Student: The target is a DUF982 domain-containing protein from Rhizobiaceae, possibly just one domain of it: MNTTIWDANVEVKKECVDHFDVIRNPREALAYLLSQWPEGKGASHANAKRACLGALAGTNTNAEARAAFEFAAREAGILRRN

The starting binder is an antibody Fv: VH: QVQLQESGPGLVKPSETLSLTCTVSGFSIDDGVSHWVRQAPGKGLEWLGVILYDGQTNYNTPFTSRLTISVDTSKNQFSLKLSSVTAADTAVYYCARSDVWYNIHWGQGTLVTVSS VL: EIVLTQSPDFQSVTPKEKVTITCRASQSVDNELHWYQQKPDQSPKLLIKHASELQSGIPSRFSGSGSGTDFTLTINSLEAEDAATYYCQQDESPPWTFGQGTKLEIK

Folding the sequences together gives this model.
Amino acid sequence: MNTTIWDANVEVKKECVDHFDVIRNPREALAYLLSQWPEGKGASHANAKRACLGALAGTNTNAEARAAFEFAAREAGILRRN
Amino acid sequence: QVQLQESGPGLVKPSETLSLTCTVSGFSIDDGVSHWVRQAPGKGLEWLGVILYDGQTNYNTPFTSRLTISVDTSKNQFSLKLSSVTAADTAVYYCARSDVWYNIHWGQGTLVTVSS
Amino acid sequence: EIVLTQSPDFQSVTPKEKVTITCRASQSVDNELHWYQQKPDQSPKLLIKHASELQSGIPSRFSGSGSGTDFTLTINSLEAEDAATYYCQQDESPPWTFGQGTKLEIK
Repeated sequence: MNTTIWDANVEVKKECVDHFDVIRNPREALAYLLSQWPEGKGASHANAKRACLGALAGTNTNAEARAAFEFAAREAGILRRN
Repeated sequence: QVQLQESGPGLVKPSETLSLTCTVSGFSIDDGVSHWVRQAPGKGLEWLGVILYDGQTNYNTPFTSRLTISVDTSKNQFSLKLSSVTAADTAVYYCARSDVWYNIHWGQGTLVTVSS
Repeated sequence: EIVLTQSPDFQSVTPKEKVTITCRASQSVDNELHWYQQKPDQSPKLLIKHASELQSGIPSRFSGSGSGTDFTLTINSLEAEDAATYYCQQDESPPWTFGQGTKLEIK
């Protein structure tokens, strides 16, 4: 599966702890979406999953996957603030 | 238990369309990538293309004009159509499904012969 | 398209010997290089994933190494049942491609 490193990593927060996971590519993002996502998966989660799968299959760009993942993480309240 | 099974006609006439279906049991096709791979007798493995659960496809370049892969998520199935076949398309056809962790499962393969 | 070139194409080996098969990619595939074994009339069988990760149920005599463009499959003490064709495969960039195969025979 595509492991091309994103120019800027996306950092996500685990619920109930002050800990961040660093997500560097569409493969790591998809694994996170499938196994570690907080409750209440909505439309932005579904879109991020599709975009990351698409990046692995070559139907989406790496940048599209990153943008969709970052958007879903922000909506789920787990995106690390700068 | 995860299983994939290819089905379809074993004999196809030249210039006609080869059509196969892969039935998946033991898991959903929603979280991974579904593949078609073939192997001509005595030759190596050749990747034909992939399909995602939402119907998006990516075909190997030589097949872009002849290959159609489709999915029916309600039946947990995906299918292959290869048009305008010749003797060069005689092969064992495999379906496979992989996930993000490279947990990959293969069908047993089905021989399709293109002959008059 | 990423071309995978295996070496050798064919090798006849004595049981208990060490066998080394190489796979060279035309461009980097990072660690997204996998090794398969295929016996006649059977589906490909995954041996090693992600260059070096031994698949569950595969004997420990099999190992893989490498990253980027140069990869090696090693069989440390060949058994008679290891007579087969071996393929490397990459899924870093579509289209996913296989090496041309390496056929091992037992003397």

How does it sit on the target?

Tutor: All structures and binding effects here come from computation rather than measurement. Numbering is sequential along each chain.

The heavy chain covers a helical surface. Its Val100 and Trp101 lie across target Arg27, Leu30, Ala31 and Leu34, while its Leu52 and Tyr53 meet target Leu53. Heavy Asp31 forms a salt bridge with target Lys49, and heavy Asn58 hydrogen-bonds to the backbone of target Ala57. Acidic light-chain residues engage the target's N-terminus, Met1 to Thr3, and light Glu32 also pairs with target Arg27.

Student: What does heavy Asp99→Met do in CDR-H3?

Tutor: Predicted binding is sharply reduced. The aspartate only grazes target Met1, yet the methionine variant has no reliable pose. Direct contacts don't explain this; the aspartate may support the loop's shape.

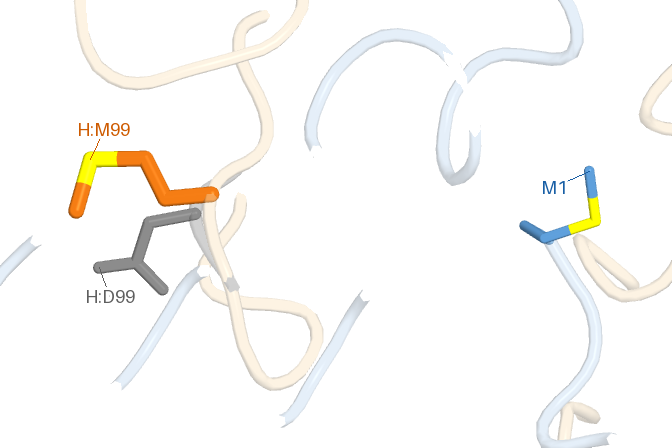
Heavy Asp99→Met beside target Met1, with the old side chain gray, the new one orange and the target blue. Throughout, dashed lines are the polar contacts of just the one model drawn; the text goes by what most predictions agree on, which may be fewer bonds.

Student: And light Asp91→Val, in CDR-L3?

Tutor: Predicted binding is essentially unchanged. Hydrogen bonds to the backbone of target Met1 disappear, and light Asp30 and Glu32 also lose N-terminal contacts, so these interactions seem dispensable. The starting design remains the incumbent.

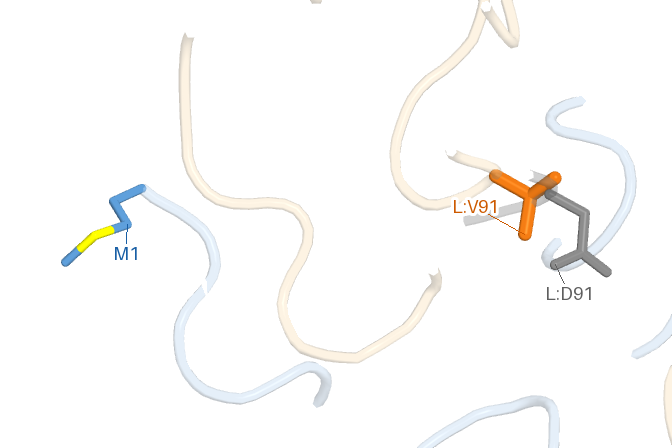
Light Asp91→Val near target Met1.

Student: What about heavy Tyr53→Arg, in CDR-H2?

Tutor: Computed binding goes down. The tyrosine rests against target Leu53, whereas the arginine variant cannot be placed confidently. A flexible, charged side chain is probably a poorer partner for leucine.

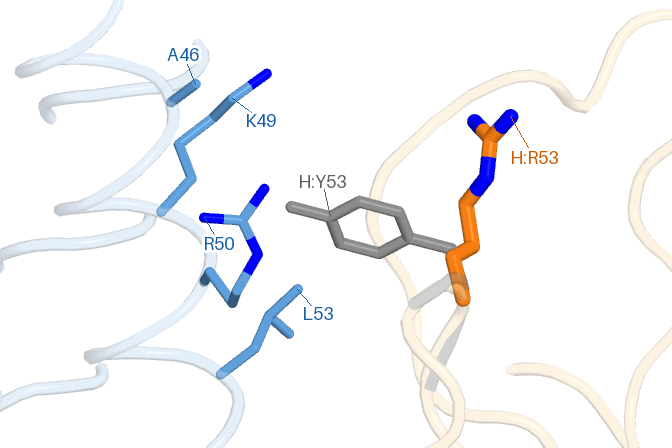
Heavy Tyr53→Arg with target Lys49, Arg50 and Leu53.

Student: How does heavy Gln56→Arg fare in the same loop?

Tutor: Predicted binding is improved, and this variant becomes the incumbent. Glutamine simply lies against target Thr59. Arginine keeps that contact, packs against target Arg50, and hydrogen-bonds to that residue's backbone and to target Thr59 and Asn60. Its reach and hydrogen-bond donors apparently outweigh having two positive charges close together.

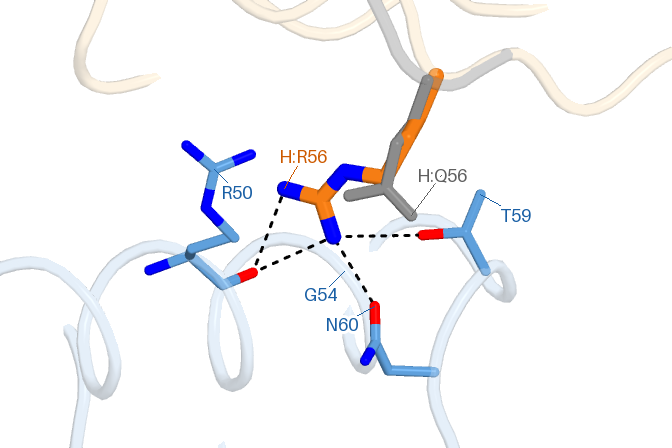
Heavy Gln56→Arg among target Arg50, Gly54, Thr59 and Asn60.

Student: With that carried forward, what does light Glu32→Asn do in CDR-L1?

Tutor: Computed binding stays about level. Contacts with target Met1 and Thr3 give way to a hydrogen bond with target Arg27, and light Glu92 loses its bond to the target's Thr3 backbone. The exchange looks roughly even and is not kept.

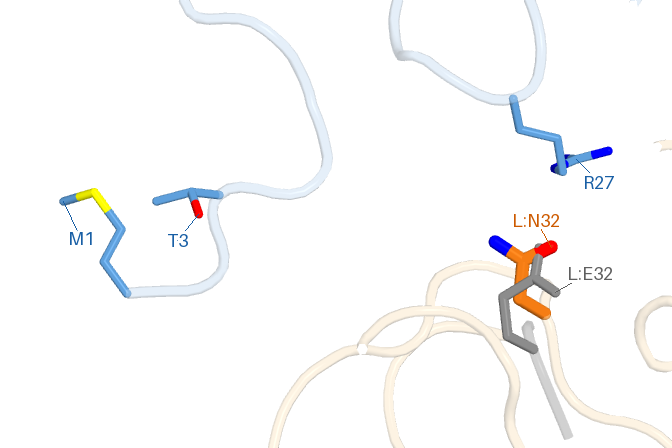
Light Glu32→Asn with target Met1, Thr3 and Arg27.

Student: What about reversing a nearby charge with light Asp30→Lys?

Tutor: The predicted effect is about neutral, so the incumbent stays. Both side chains merely brush the target's N-terminal stretch. Elsewhere, new packing against target Ala57 and Arg27 may offset lost contacts with target Leu34 and Met1.

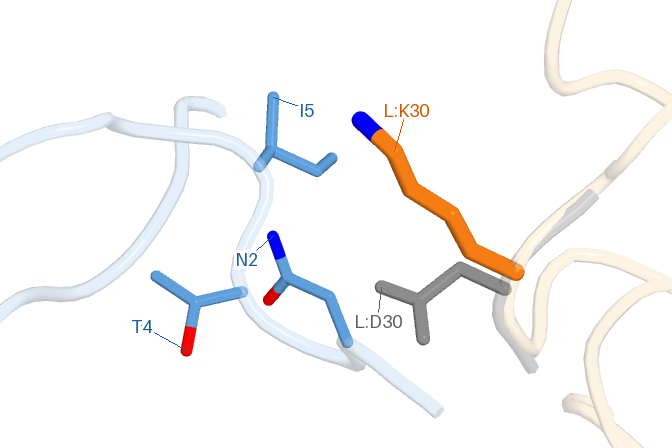
Light Asp30→Lys near target Asn2, Thr4 and Ile5, with the old binder laid onto the new pose.

Student: And light Pro94→Ile, in CDR-L3?

Tutor: Predicted binding hardly moves, and proline stays. Isoleucine turns a glancing contact with target Ala57 into nonpolar packing, but heavy Asp31 leaves target Leu34 and light Asp91 loses a hydrogen bond to target Met1.

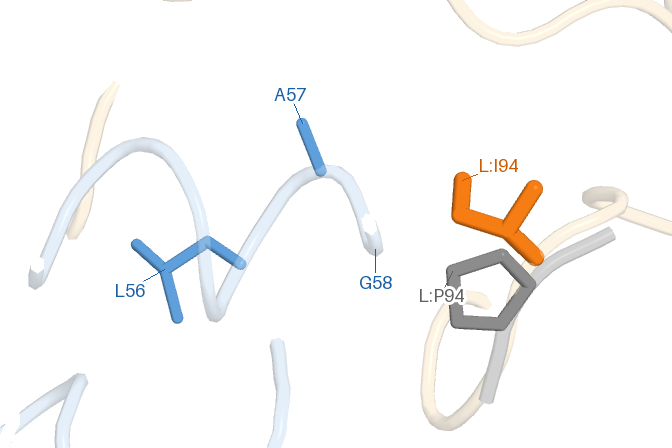
Light Pro94→Ile beside target Leu56, Ala57 and Gly58.

Student: What happens with heavy Val100→Trp, in CDR-H3?

Tutor: The predicted effect is strongly negative. Valine nestles against target Arg27, Leu30 and Ala31, while tryptophan yields no dependable pose. Its large ring system probably lacks room against this helix.

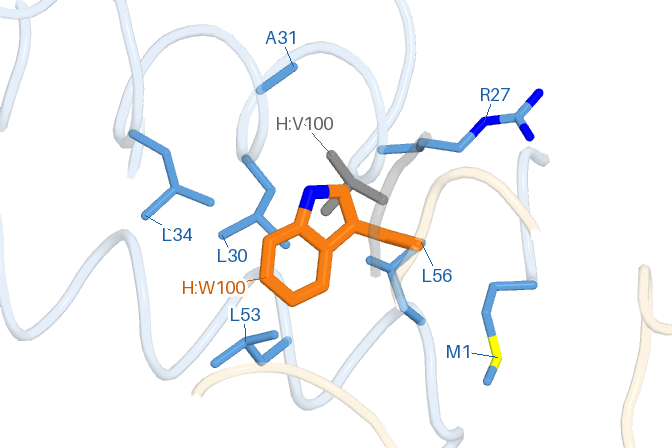
Heavy Val100→Trp among target residues including Arg27, Leu30, Ala31 and Leu34.

Student: How about heavy Asp31→Tyr, in CDR-H1?

Tutor: Predicted binding is reduced. Aspartate touches target Leu34 and makes the salt bridge with target Lys49, which tyrosine only skims. Losing the charge pair is the likely cost.

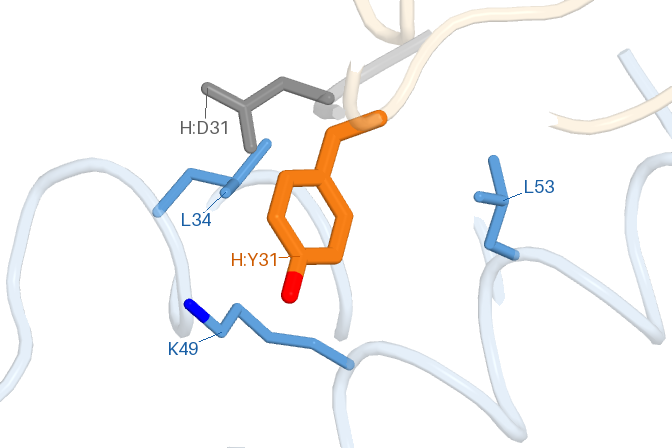
Heavy Asp31→Tyr with target Leu34, Lys49 and Leu53.

Student: What does heavy Asp99→Ile give?

Tutor: Computed binding goes down. The faint contact with target Met1 vanishes, and isoleucine finds no stable partner. Heavy Trp101 also comes off target Leu34 while light-chain contacts shift, which would fit an indirect effect through CDR-H3.

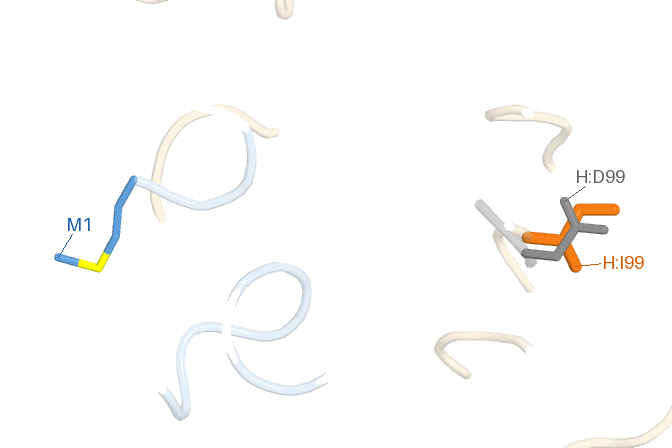
Heavy Asp99→Ile near target Met1.

Student: And heavy Trp101→Ile, further along that loop?

Tutor: Its predicted effect is negative. Tryptophan spans target Ala31 and Leu34, but isoleucine just grazes target Arg27, and the light chain loses hydrogen bonds to the target's N-terminal backbone. The smaller side chain seems unable to cover this nonpolar patch.

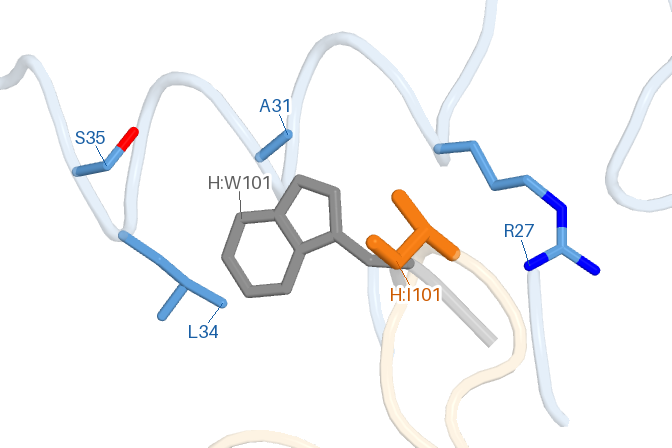
Heavy Trp101→Ile with target Arg27, Ala31, Leu34 and Ser35.

Student: What about light Glu92→Tyr, in CDR-L3?

Tutor: Predicted binding is much the same, so glutamate stays. Hydrogen bonds to target Thr3 are traded for a hydrogen bond and packing with target Asn2, while heavy Asp31 loses target Leu34. The N-terminus appears to accept different polar partners.

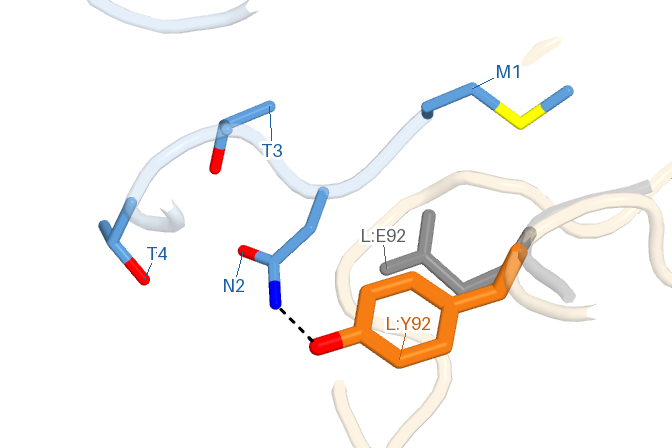
Light Glu92→Tyr beside target Met1 through Thr4.

Student: How does heavy Tyr53→Ile compare with the incumbent?

Tutor: It reduces predicted binding. The ring's contact with target Leu53 is lost, and isoleucine makes no lasting replacement. Taken with the arginine variant, this suggests that tyrosine's shape matters and hydrophobicity alone is not enough.

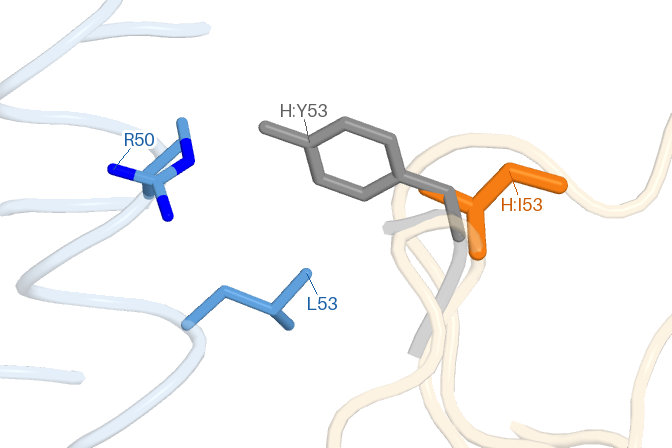
Heavy Tyr53→Ile near target Arg50 and Leu53.

Student: And heavy Val50→Trp, at the start of CDR-H2?

Tutor: Computed binding drops steeply. Valine scarcely reaches target Ala57, and with tryptophan no convincing pose emerges. The added bulk may crowd neighbouring binder residues or push the target away.

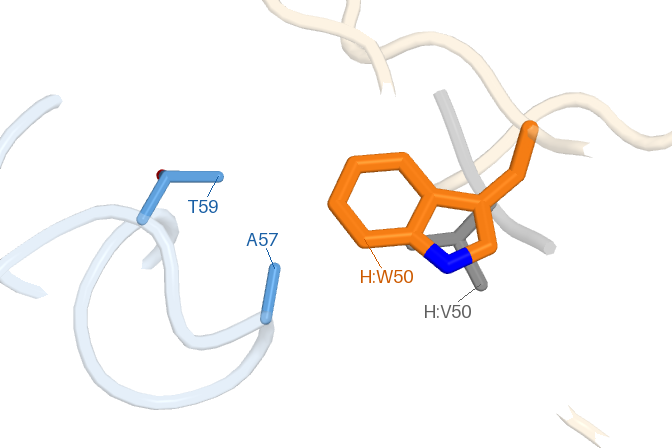
Heavy Val50→Trp with target Ala57 and Thr59.

Student: What does heavy Val33→Leu do in CDR-H1?

Tutor: Predicted binding is greatly improved, making this the incumbent. Valine contacts target Met1, whereas leucine settles against target Leu53 and Ala57. Heavy Val100 also gains a backbone hydrogen bond to target Arg27 and packing with target Leu56, and light Asp30 now rests on target Thr3. The slightly longer side chain plausibly fills a nonpolar gap and helps seat the other loops.

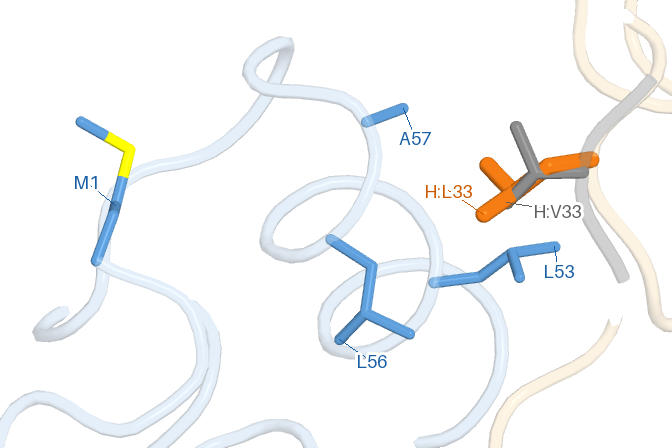
Heavy Val33→Leu among target Met1, Leu53, Leu56 and Ala57.

Student: On that background, what about heavy Asp99→Trp?

Tutor: The predicted effect is negative. Aspartate here only brushes target Arg27, while tryptophan packs against target Leu34. Although other contacts appear too, heavy Leu33 shifts from target Leu53 to Leu56, and heavy Val100 loses its hold on target Arg27. As with methionine and isoleucine, removing aspartate may disturb the loop.

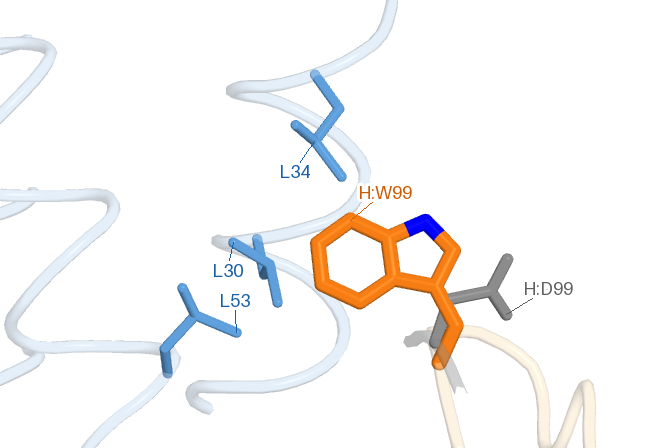
Heavy Asp99→Trp with target Leu30, Leu34 and Leu53.

Student: And light Glu32→Asn on this incumbent?

Tutor: Predicted binding is again about unchanged, and the edit is not kept. Glutamate lies against target Thr3 and Arg27, forming a salt bridge with the latter; asparagine hardly reaches either. The contacts don't explain why that loss is tolerated.

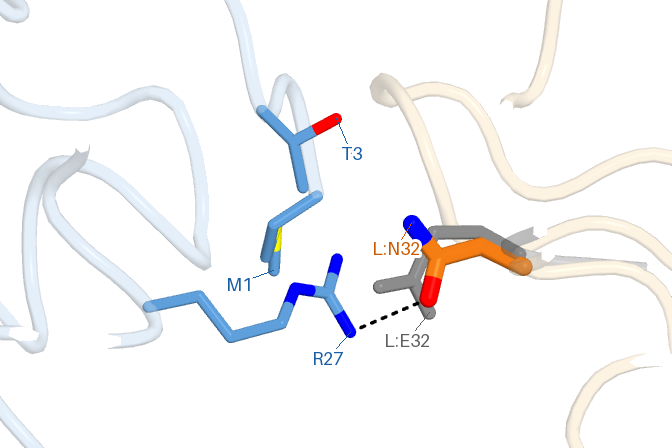
Light Glu32→Asn near target Met1, Thr3 and Arg27.

Student: Which design comes out best overall?

Tutor: The one carrying heavy Val33→Leu/Gln56→Arg, whose predicted binding is much improved over the start, with moderate confidence in the modelled interface. Its sequence is: VH: QVQLQESGPGLVKPSETLSLTCTVSGFSIDDGLSHWVRQAPGKGLEWLGVILYDGRTNYNTPFTSRLTISVDTSKNQFSLKLSSVTAADTAVYYCARSDVWYNIHWGQGTLVTVSS VL: EIVLTQSPDFQSVTPKEKVTITCRASQSVDNELHWYQQKPDQSPKLLIKHASELQSGIPSRFSGSGSGTDFTLTINSLEAEDAATYYCQQDESPPWTFGQGTKLEIK

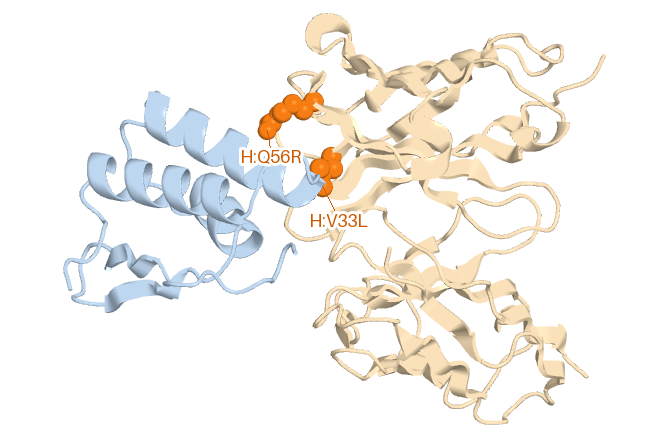
The final complex, with the target pale blue, the binder pale orange and the heavy Val33→Leu/Gln56→Arg side chains as orange spheres.

Student: So what does this target want from a binder?

Tutor: The predictions favor closely fitted nonpolar side chains on its helices. That means heavy Leu33 against target Leu53 and Ala57, the ring of heavy Tyr53 on target Leu53, compact heavy Val100 by target Leu30 and Ala31, and broad heavy Trp101 over target Ala31 and Leu34. Around these, they favor an acid at heavy 31 for target Lys49, and a long hydrogen-bond donor at heavy 56 for target Asn60 and the Arg50 backbone.

They argue against tryptophan at heavy 50 or 100, isoleucine in place of the aromatics at heavy 53 and 101, and hydrophobic replacements for heavy Asp99, however little it touches. The light-chain positions tried, mostly facing the target's N-terminus, tolerate single edits with little predicted effect, so the heavy chain's fit to the helices comes first.